The target was the sulfur carrier protein ThiS from Fastidiosibacteraceae.

Target sequence: MSTRLEIIVNGEKQQFNNNTSLQDLIDGLGVQLGYSAVALNKNIISKGKYHQHLLKEGDQVDILTPMQGG

Starting nanobody, numbered sequentially along the chain: EVQLVESGGGLVQPGGSLRLSCAASGGSDDDRIMGWFRQAPGKEREFVAAINRVSGTTAYADSVKGRFTISADNSKNTAYLQMNSLKPEDTAVYYCAKLNDRGRFDWGQGTLVTVSS

The predicted pose of the binder on its target:
């Protein structure tokens, strides 16, 4: 029984529940990081389509925000 | 060592157009995402546009959709931002950025765009 996923977000490992969508991740992090644009496994995902992408173990999410790295 | 050199900024009247260029050197060929951010006086730097140079997928900030177009010429390792229908609100320093394998941006020096009568 797997209840959590390990996702790499802006280079850092984070834990999420199974059935977490990219939209769920962005909603939770957007307030903290200043939402801009998102890449999932190096593919840029259009706004309005984030909910179509369920996260999988080991997915790489890059939130394209000027506050990265610094 | 990655170097990013922006060019093409300047003074333009409202409704005008400019094309920004960002020539990249160094870094890995696997670093396929490039983008543009901007910082207006007294504001935080904000996202403008991004492109995956391999797949051609793009994203734009809502404030520039329909007016700005990002593109790339991989033979020159260069990204472009075509800015049309410019507004005074587009006045900012525009920064080129390249996303590396560690989820961080390498940044250019910035090029100033001023939209004023």
């Amino acid at each position: 029984m797997s209840t959590r996923l390990e996702i790499i977000v802006n280079g850092e490992k984070q834990q999420f529940n199974n059935n977490t969508s990219l939209q769920d991740l962005i909603d939770g992090l957007g307030v903290q990081l200043g939402y801009s644009a998102v890449a999932l496994n190096k593919n840029i995902i259009s706004k309005g389509k984030y909910h179509q992408h369920l996260l999988k173990e080991g997915d790489q999410v890059d939130i394209l925000t000027p506050m990265q790295g610094g | 060592e990655v170097q990013l050199v922006e060019s093409g900024g300047g003074l333009v009247q409202p409704g005008g157009s400019l094309r920004l260029s960002c020539a990249a050197s160094g870094g890995s060929d696997d670093d396929r995402i490039m983008g543009w951010f901007r910082q207006a006086p007294g504001k935080e730097r904000e996202f403008v546009a991004a492109i995956n140079r391999v797949s051609g997928t793009t994203a734009y900030a809502d404030s520039v959709k329909g007016r700005f177009t990002i593109s790339a010429d991989n033979s020159k390792n260069t990204a472009y931002l075509q800015m049309n229908s410019l507004k005074p609100e587009d006045t900012a320093v525009y920064y080129c950025a390249k996303l590396n394998d560690r989820g961080r941006f390498d940044w250019g020096q910035g090029t100033l765009v001023t939209v004023s009568s």

All structures and binding changes here were computed, not measured.

## Design 1

The nanobody received aspartate in place of Ser55, which had no steady contact, and arginine in place of Gly103, which grazed target Asn10, Gly11, Asp62 and Gln68. The mutations compromised predicted affinity, so the starting design remained the parent sequence. No reliable pose emerged to explain why.

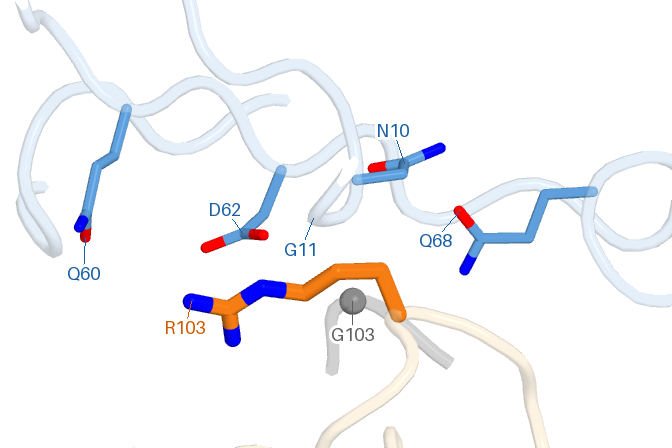
Arginine (orange) in place of Gly103 (gray), with target Asn10, Asp62 and Gln68 (blue). These views use one predicted model apiece and draw its polar contacts as dashes; the text follows the consensus of the predictions, so the two can differ.

## Design 2

This design put glutamate in place of Ile51, serine in place of Thr57, glutamine in place of Asp101 and lysine in place of Arg104. On the target, the first two had brushed Ile44, the third Lys42 and Gln60, and the fourth Gln68 and Gly69. The predicted effect was essentially null, and the parent sequence stayed.

Ser57 packed against target Ile44 and hydrogen-bonded to its backbone, but binder Asp62 lost its salt bridge to target Lys47, perhaps cancelling the benefit.

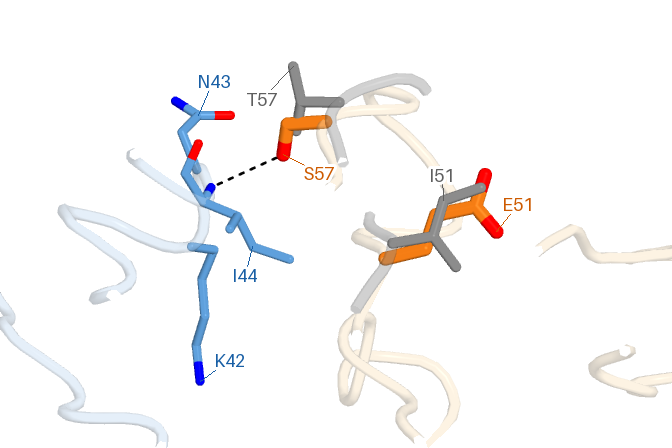
Serine in place of Thr57 and glutamate in place of Ile51, with target Ile44.

## Design 3

Proline went in place of Arg32, which had skimmed target Lys42, and arginine in place of Gly103, with its light contacts around target Asp62. Predicted binding rose, and this became the parent sequence.

Arg103 formed a salt bridge with target Asp62, packed against target Asn10 and made a backbone hydrogen bond to target Gln68, though it sat near the like-charged target Lys42. Pro32 rested against that lysine, binder Asp31 paired with its charge, and binder Glu46 and Phe47 met target Tyr35. Given design 1, Arg103 apparently depended on context; removing Arg32 may have eased the crowding of positive charges.

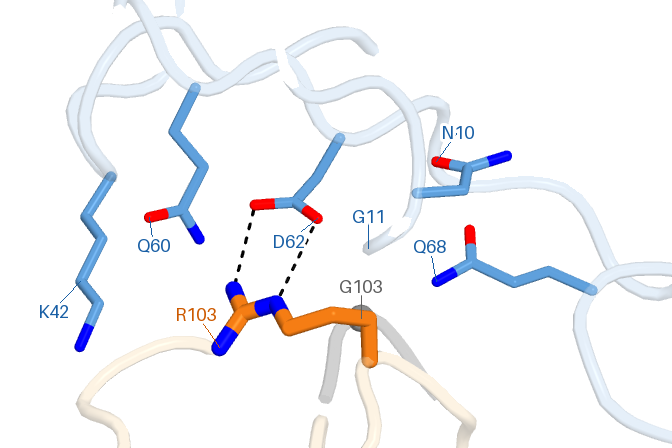
Arginine in place of Gly103, with target Asn10, Lys42 and Asp62.

## Design 4

Prolines went in place of Thr57, which now packed against target Ile44 and bonded to its backbone, and Ala59, which grazed target Ala37, Ile44 and Ile45. The variant was predicted to be a much weaker binder and was dropped. It had no dependable pose. Proline lacks an amide hydrogen and restricts the backbone, so the pair may have distorted CDR2.

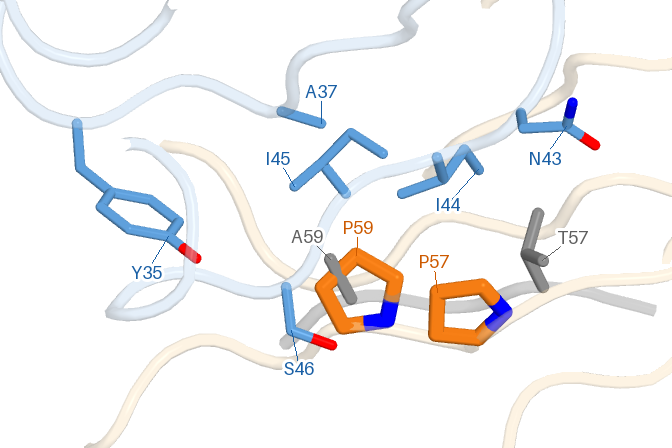
Prolines in place of Thr57 and Ala59, with target Ala37, Ile44 and Ile45.

## Design 5

The mutations were serine in place of Asp31, valine in place of Ile51, leucine in place of Arg104 and alanine in place of Phe105. On the target, the old residues had respectively paired with Lys42, brushed Ile44, met Gly69, and covered Leu64 and Thr65. The modelled hold was far looser, and the variant was discarded. It could not be placed confidently, but removing both a charge pair and a large hydrophobic side chain was a plausible cause.

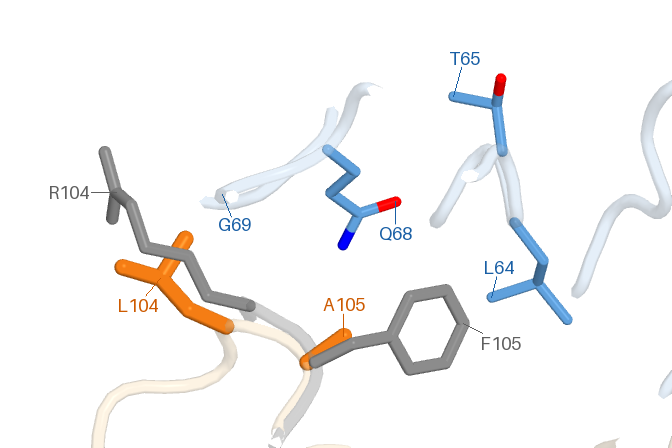
Alanine in place of Phe105 and leucine in place of Arg104, overlaid on the parent's pose, with target Leu64 and Gly69.

## Design 6

Serine in place of Asp31, the partner of target Lys42, came with tyrosine in place of Thr57, which held target Ile44. The variant was expected to bind much worse and was not kept. With no trustworthy pose, the missing charge and tyrosine's bulk both remained suspects.

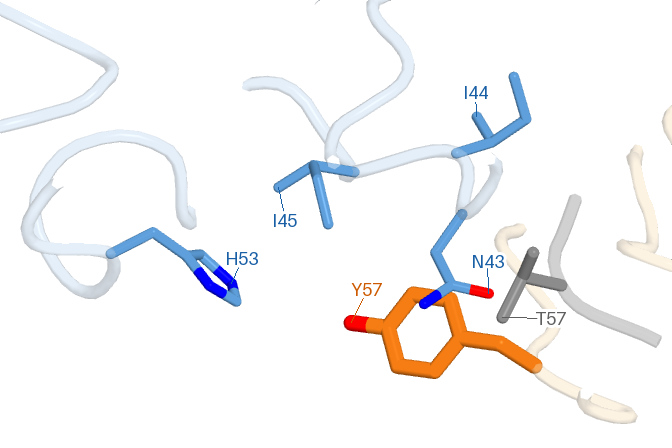
Tyrosine in place of Thr57, with target Asn43 and Ile44.

## Design 7

Serine went in place of Thr58, which skimmed target Ile44 and Ser46, and lysine in place of Arg104, which lay against target Gly69. The mutations spared predicted affinity but were not carried forward. Ser58 kept the same faint contacts and Lys104 shifted to target Gln68, so these conservative swaps probably changed little.

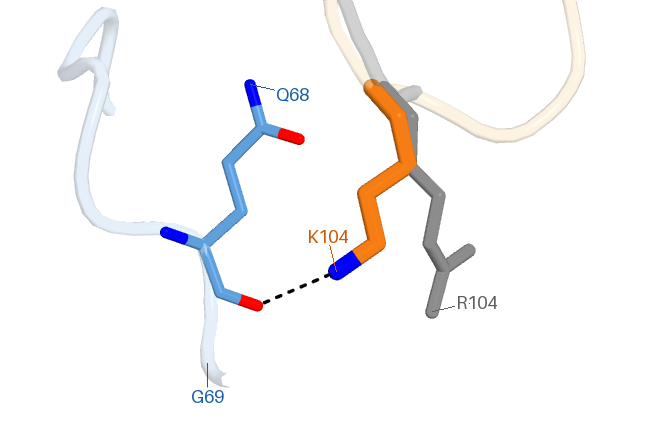
Lysine in place of Arg104, with target Gln68 and Gly69.

## Design 8

This design had leucine in place of Ile33, which packed against target Lys42 and Leu64, and valine in place of Ile51, which grazed target Ile44. The computed effect was strongly unfavorable, so the parent sequence stayed.

Leu33 kept both contacts and added target Ile44, which Val51 still grazed, while binder Glu46 left target Tyr35. These small shifts did not explain so large a loss.

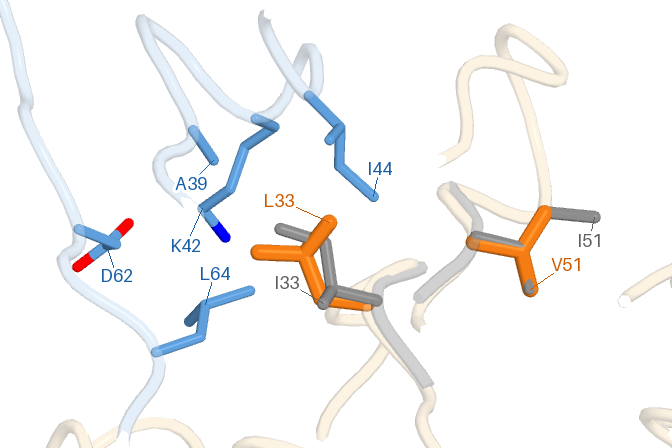
Leucine in place of Ile33 and valine in place of Ile51, with target Lys42, Ile44 and Leu64.

## Design 9

Proline went in place of Ala50, which brushed target Ile44 and Leu64, and methionine in place of Asn52, which hydrogen-bonded to the backbone of target Lys42. Predicted binding dropped sharply, and neither was retained. The pose was uncertain, but methionine could not replace the amide's hydrogen bond, and proline may have strained the strand.

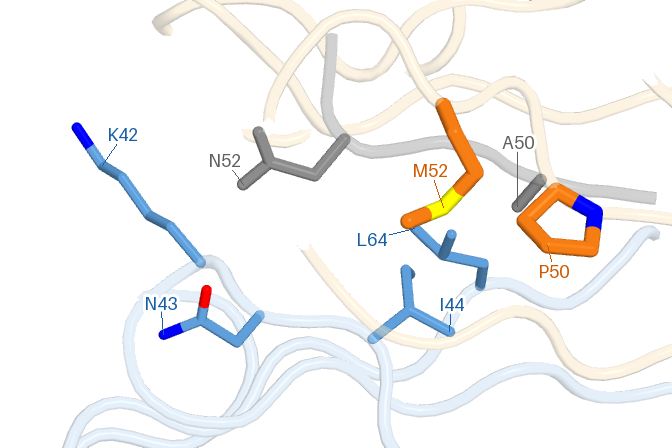
Methionine in place of Asn52 and proline in place of Ala50, with target Lys42, Ile44 and Leu64.

## Design 10

This design combined glutamate in place of Pro32, isoleucine in place of Thr57, lysine in place of Arg103 and arginine in place of Phe105. Their target partners had included Lys42, Ile44, Asp62 and Leu64, respectively. It was much the weaker binder in the prediction and was set aside. No reliable pose resulted; placing a charge against hydrophobic target Leu64 was one of several possible costs.

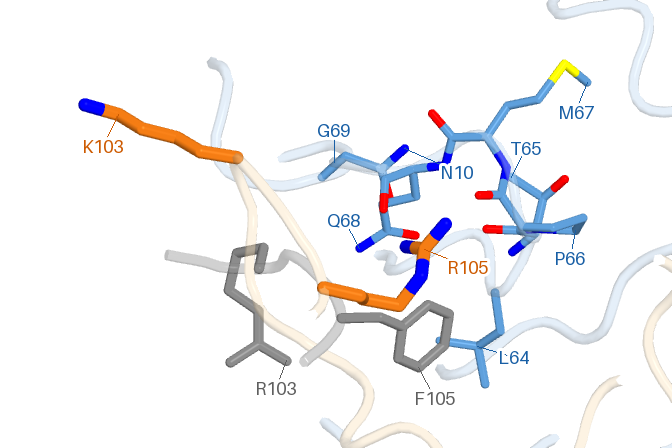
Lysine in place of Arg103 and arginine in place of Phe105, overlaid on the parent's pose, with target Asn10 and Leu64.

## Design 11

Proline went in place of Ser55, now hydrogen-bonded to target Asn43, and glutamine in place of Arg103, the partner of target Asp62. The nanobody was predicted to hold on far more loosely, and the parent sequence stood.

Gln103 reached target Asp62 through a hydrogen bond instead of a salt bridge. Pro55 made no steady contact, and binder Thr57 lost its bond to target Ile44, suggesting that a disturbed CDR2 contributed.

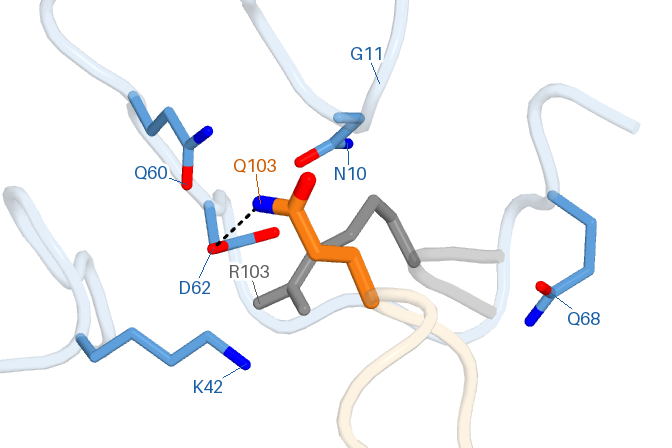
Glutamine in place of Arg103, with target Asn10, Lys42 and Asp62.

## Design 12

Glutamine in place of Arg103 returned with isoleucine in place of Pro32, glycine in place of Ala59 and tyrosine in place of Phe105. The old residues' target contacts included Asp62, Lys42, Ala37 (faintly) and Leu64, respectively. The variant was expected to bind about equally and was not adopted.

Binder positions 31 and 103 lost their salt bridges, but Tyr105 bonded to the backbone of target Thr65 and packed against target Met67, possibly compensating. Arg103 therefore looked replaceable in some settings.

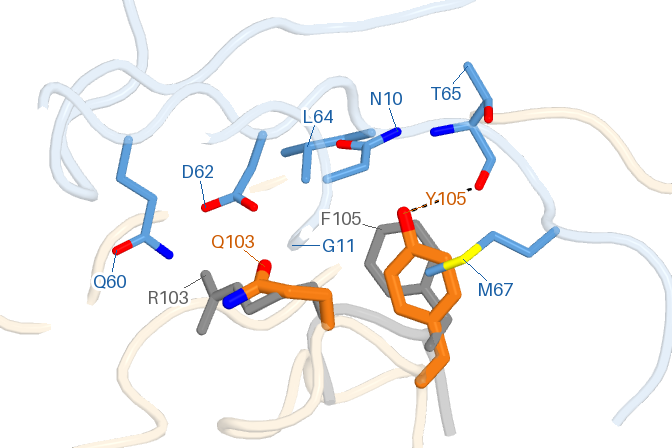
Glutamine in place of Arg103 and tyrosine in place of Phe105, with target Asn10, Thr65 and Met67.

## Design 13

Tyrosine went in place of Asp31, which paired with target Lys42, and leucine in place of Ile33, which touched target Lys42 and Leu64. The mutations severely compromised predicted affinity and were dropped.

Tyr31 traded the salt bridge for packing and a hydrogen bond to target Asp62, while Leu33 moved to target Ile44 and Asp62. Leu33 had also appeared in design 8, making it suspect, though it was never tested alone.

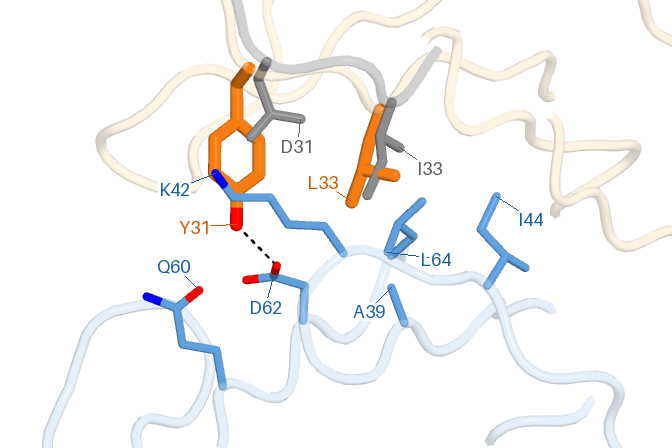
Leucine in place of Ile33 and tyrosine in place of Asp31, with target Lys42, Ile44 and Asp62.

## Design 14

At two contacts with target Lys42, glutamate went in place of Pro32 and glutamine in place of Asn52. At two with target Asp62, phenylalanine went in place of Leu99 and lysine in place of Arg103. The computed effect was strongly unfavorable, and none was kept. Without a credible pose, the cause stayed unresolved.

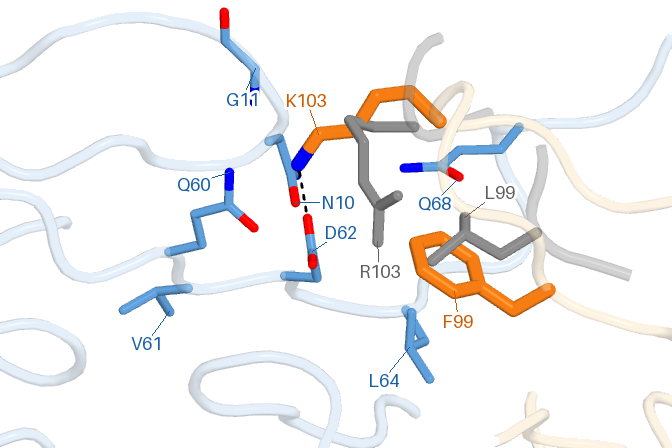
Lysine in place of Arg103 and phenylalanine in place of Leu99, with target Asp62 and Leu64.

## Design 15

Glutamate went in place of Asp31, the partner of target Lys42, and isoleucine in place of Thr58, which skimmed target Ile44 and Ser46. Predicted binding rose, and both entered the parent sequence.

Glu31 kept the salt bridge, Ile58 remained peripheral, and packing against target Tyr35 was lost. Glutamate's longer reach may have suited the lysine, but the contacts gave no clear explanation.

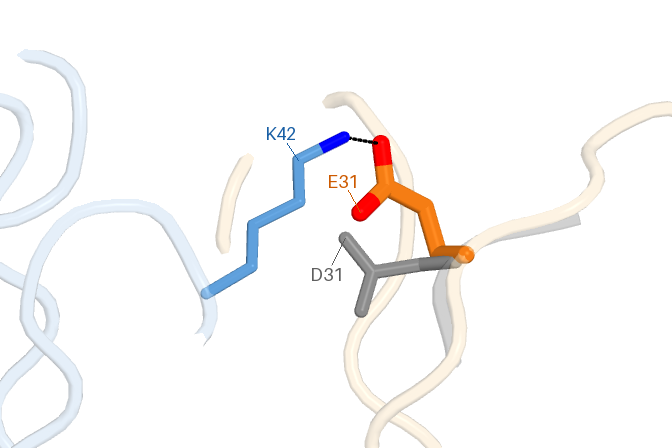
Glutamate in place of Asp31, with target Lys42.

## Design 16

This design put arginine in place of Asn52, which bonded to the backbone of target Lys42, and tyrosine in place of Phe105, which covered target Leu64. It was predicted to be a far weaker binder and was discarded. The pose was unreliable, but design 12 had tolerated Tyr105, so a bulky positive Arg52 beside the target lysine seemed the likelier problem.

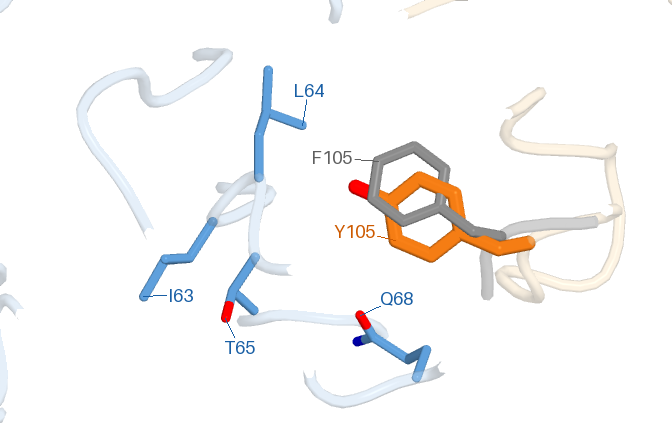
Tyrosine in place of Phe105, overlaid on the parent's pose, with target Leu64 and Thr65.

## Design 17

Phenylalanine went in place of Ala50, which grazed target Ile44 and Leu64, and tyrosine in place of Leu99, which lay against target Asp62. The modelled hold was about as tight as before, and the parent sequence stayed.

Phe50 reached target Ala37, while Tyr99 hydrogen-bonded to target Asp62 and met target Leu64. Binder Glu31 lost its salt bridge, which may have offset these additions.

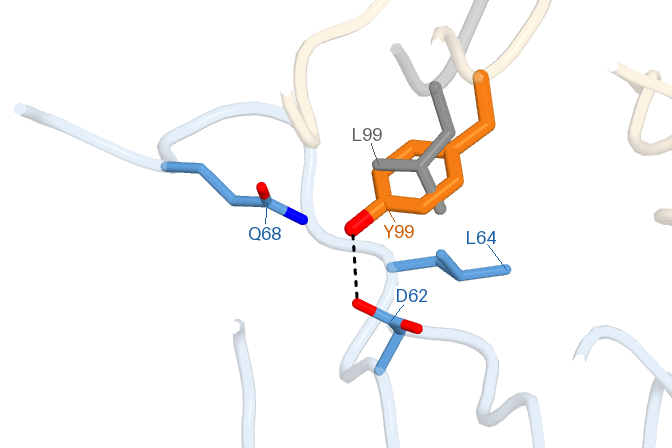
Tyrosine in place of Leu99, with target Asp62 and Leu64.

## Design 18

The mutations were aspartate in place of Ser55, serine in place of Thr57, serine in place of Asp101 and leucine in place of Phe105. Asp101 had no steady contact; the others engaged target Asn43, Ile44 and Leu64, respectively. The variant was expected to bind better and became the parent sequence.

All three contacts survived, Ser101 stayed unengaged, and binder Ile33 and Asn52 gained packing against target Ile44. A closer fit there may have helped, though no single mutation could be credited.

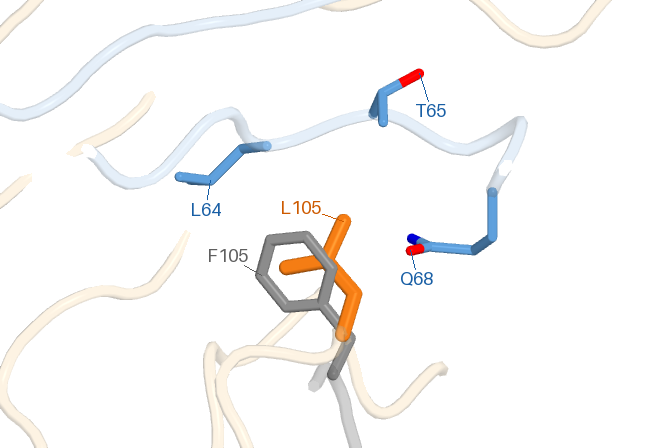
Leucine in place of Phe105, with target Leu64.

## What the predictions favored

Design 18 was the best overall, with far better predicted binding than the start. It carried the mutations of designs 3, 15 and 18.

Final sequence: EVQLVESGGGLVQPGGSLRLSCAASGGSDDEPIMGWFRQAPGKEREFVAAINRVDGSIAYADSVKGRFTISADNSKNTAYLQMNSLKPEDTAVYYCAKLNSRRRLDWGQGTLVTVSS

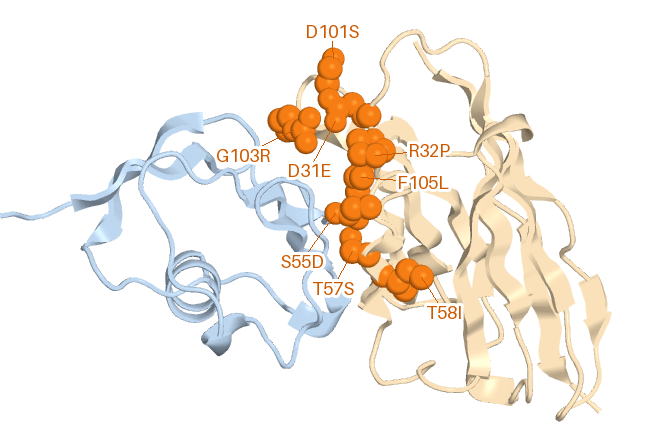
The final complex, with the target pale blue, the binder pale orange and mutated side chains as orange spheres.

The predictions favored complementary charges: an acid at binder position 31 for target Lys42, arginine at 103 for target Asp62, and the binder's own Asp62 for target Lys47. In CDR2, they favored compact polar residues at 52, 55 and 57, hydrogen-bonding along target Lys42 to Ile44.

Packing came from binder Pro32 and Ile33 around target Lys42, binder Leu99 against target Asp62, and leucine or an aromatic residue at 105 near target Leu64. The nanobody framework mattered too: its Phe37, Arg45 and Trp107 surrounded target Pro66, and its Phe47 covered target Tyr35 to Ala37.

The predictions disfavored designs with prolines in CDR2, longer side chains at 52, bulky ones at 57, leucine at 33, a neutral residue at 31, alanine or arginine at 105, or Glu32 together with Lys103. Every mutation came with others, so these preferences remained inferences from combinations.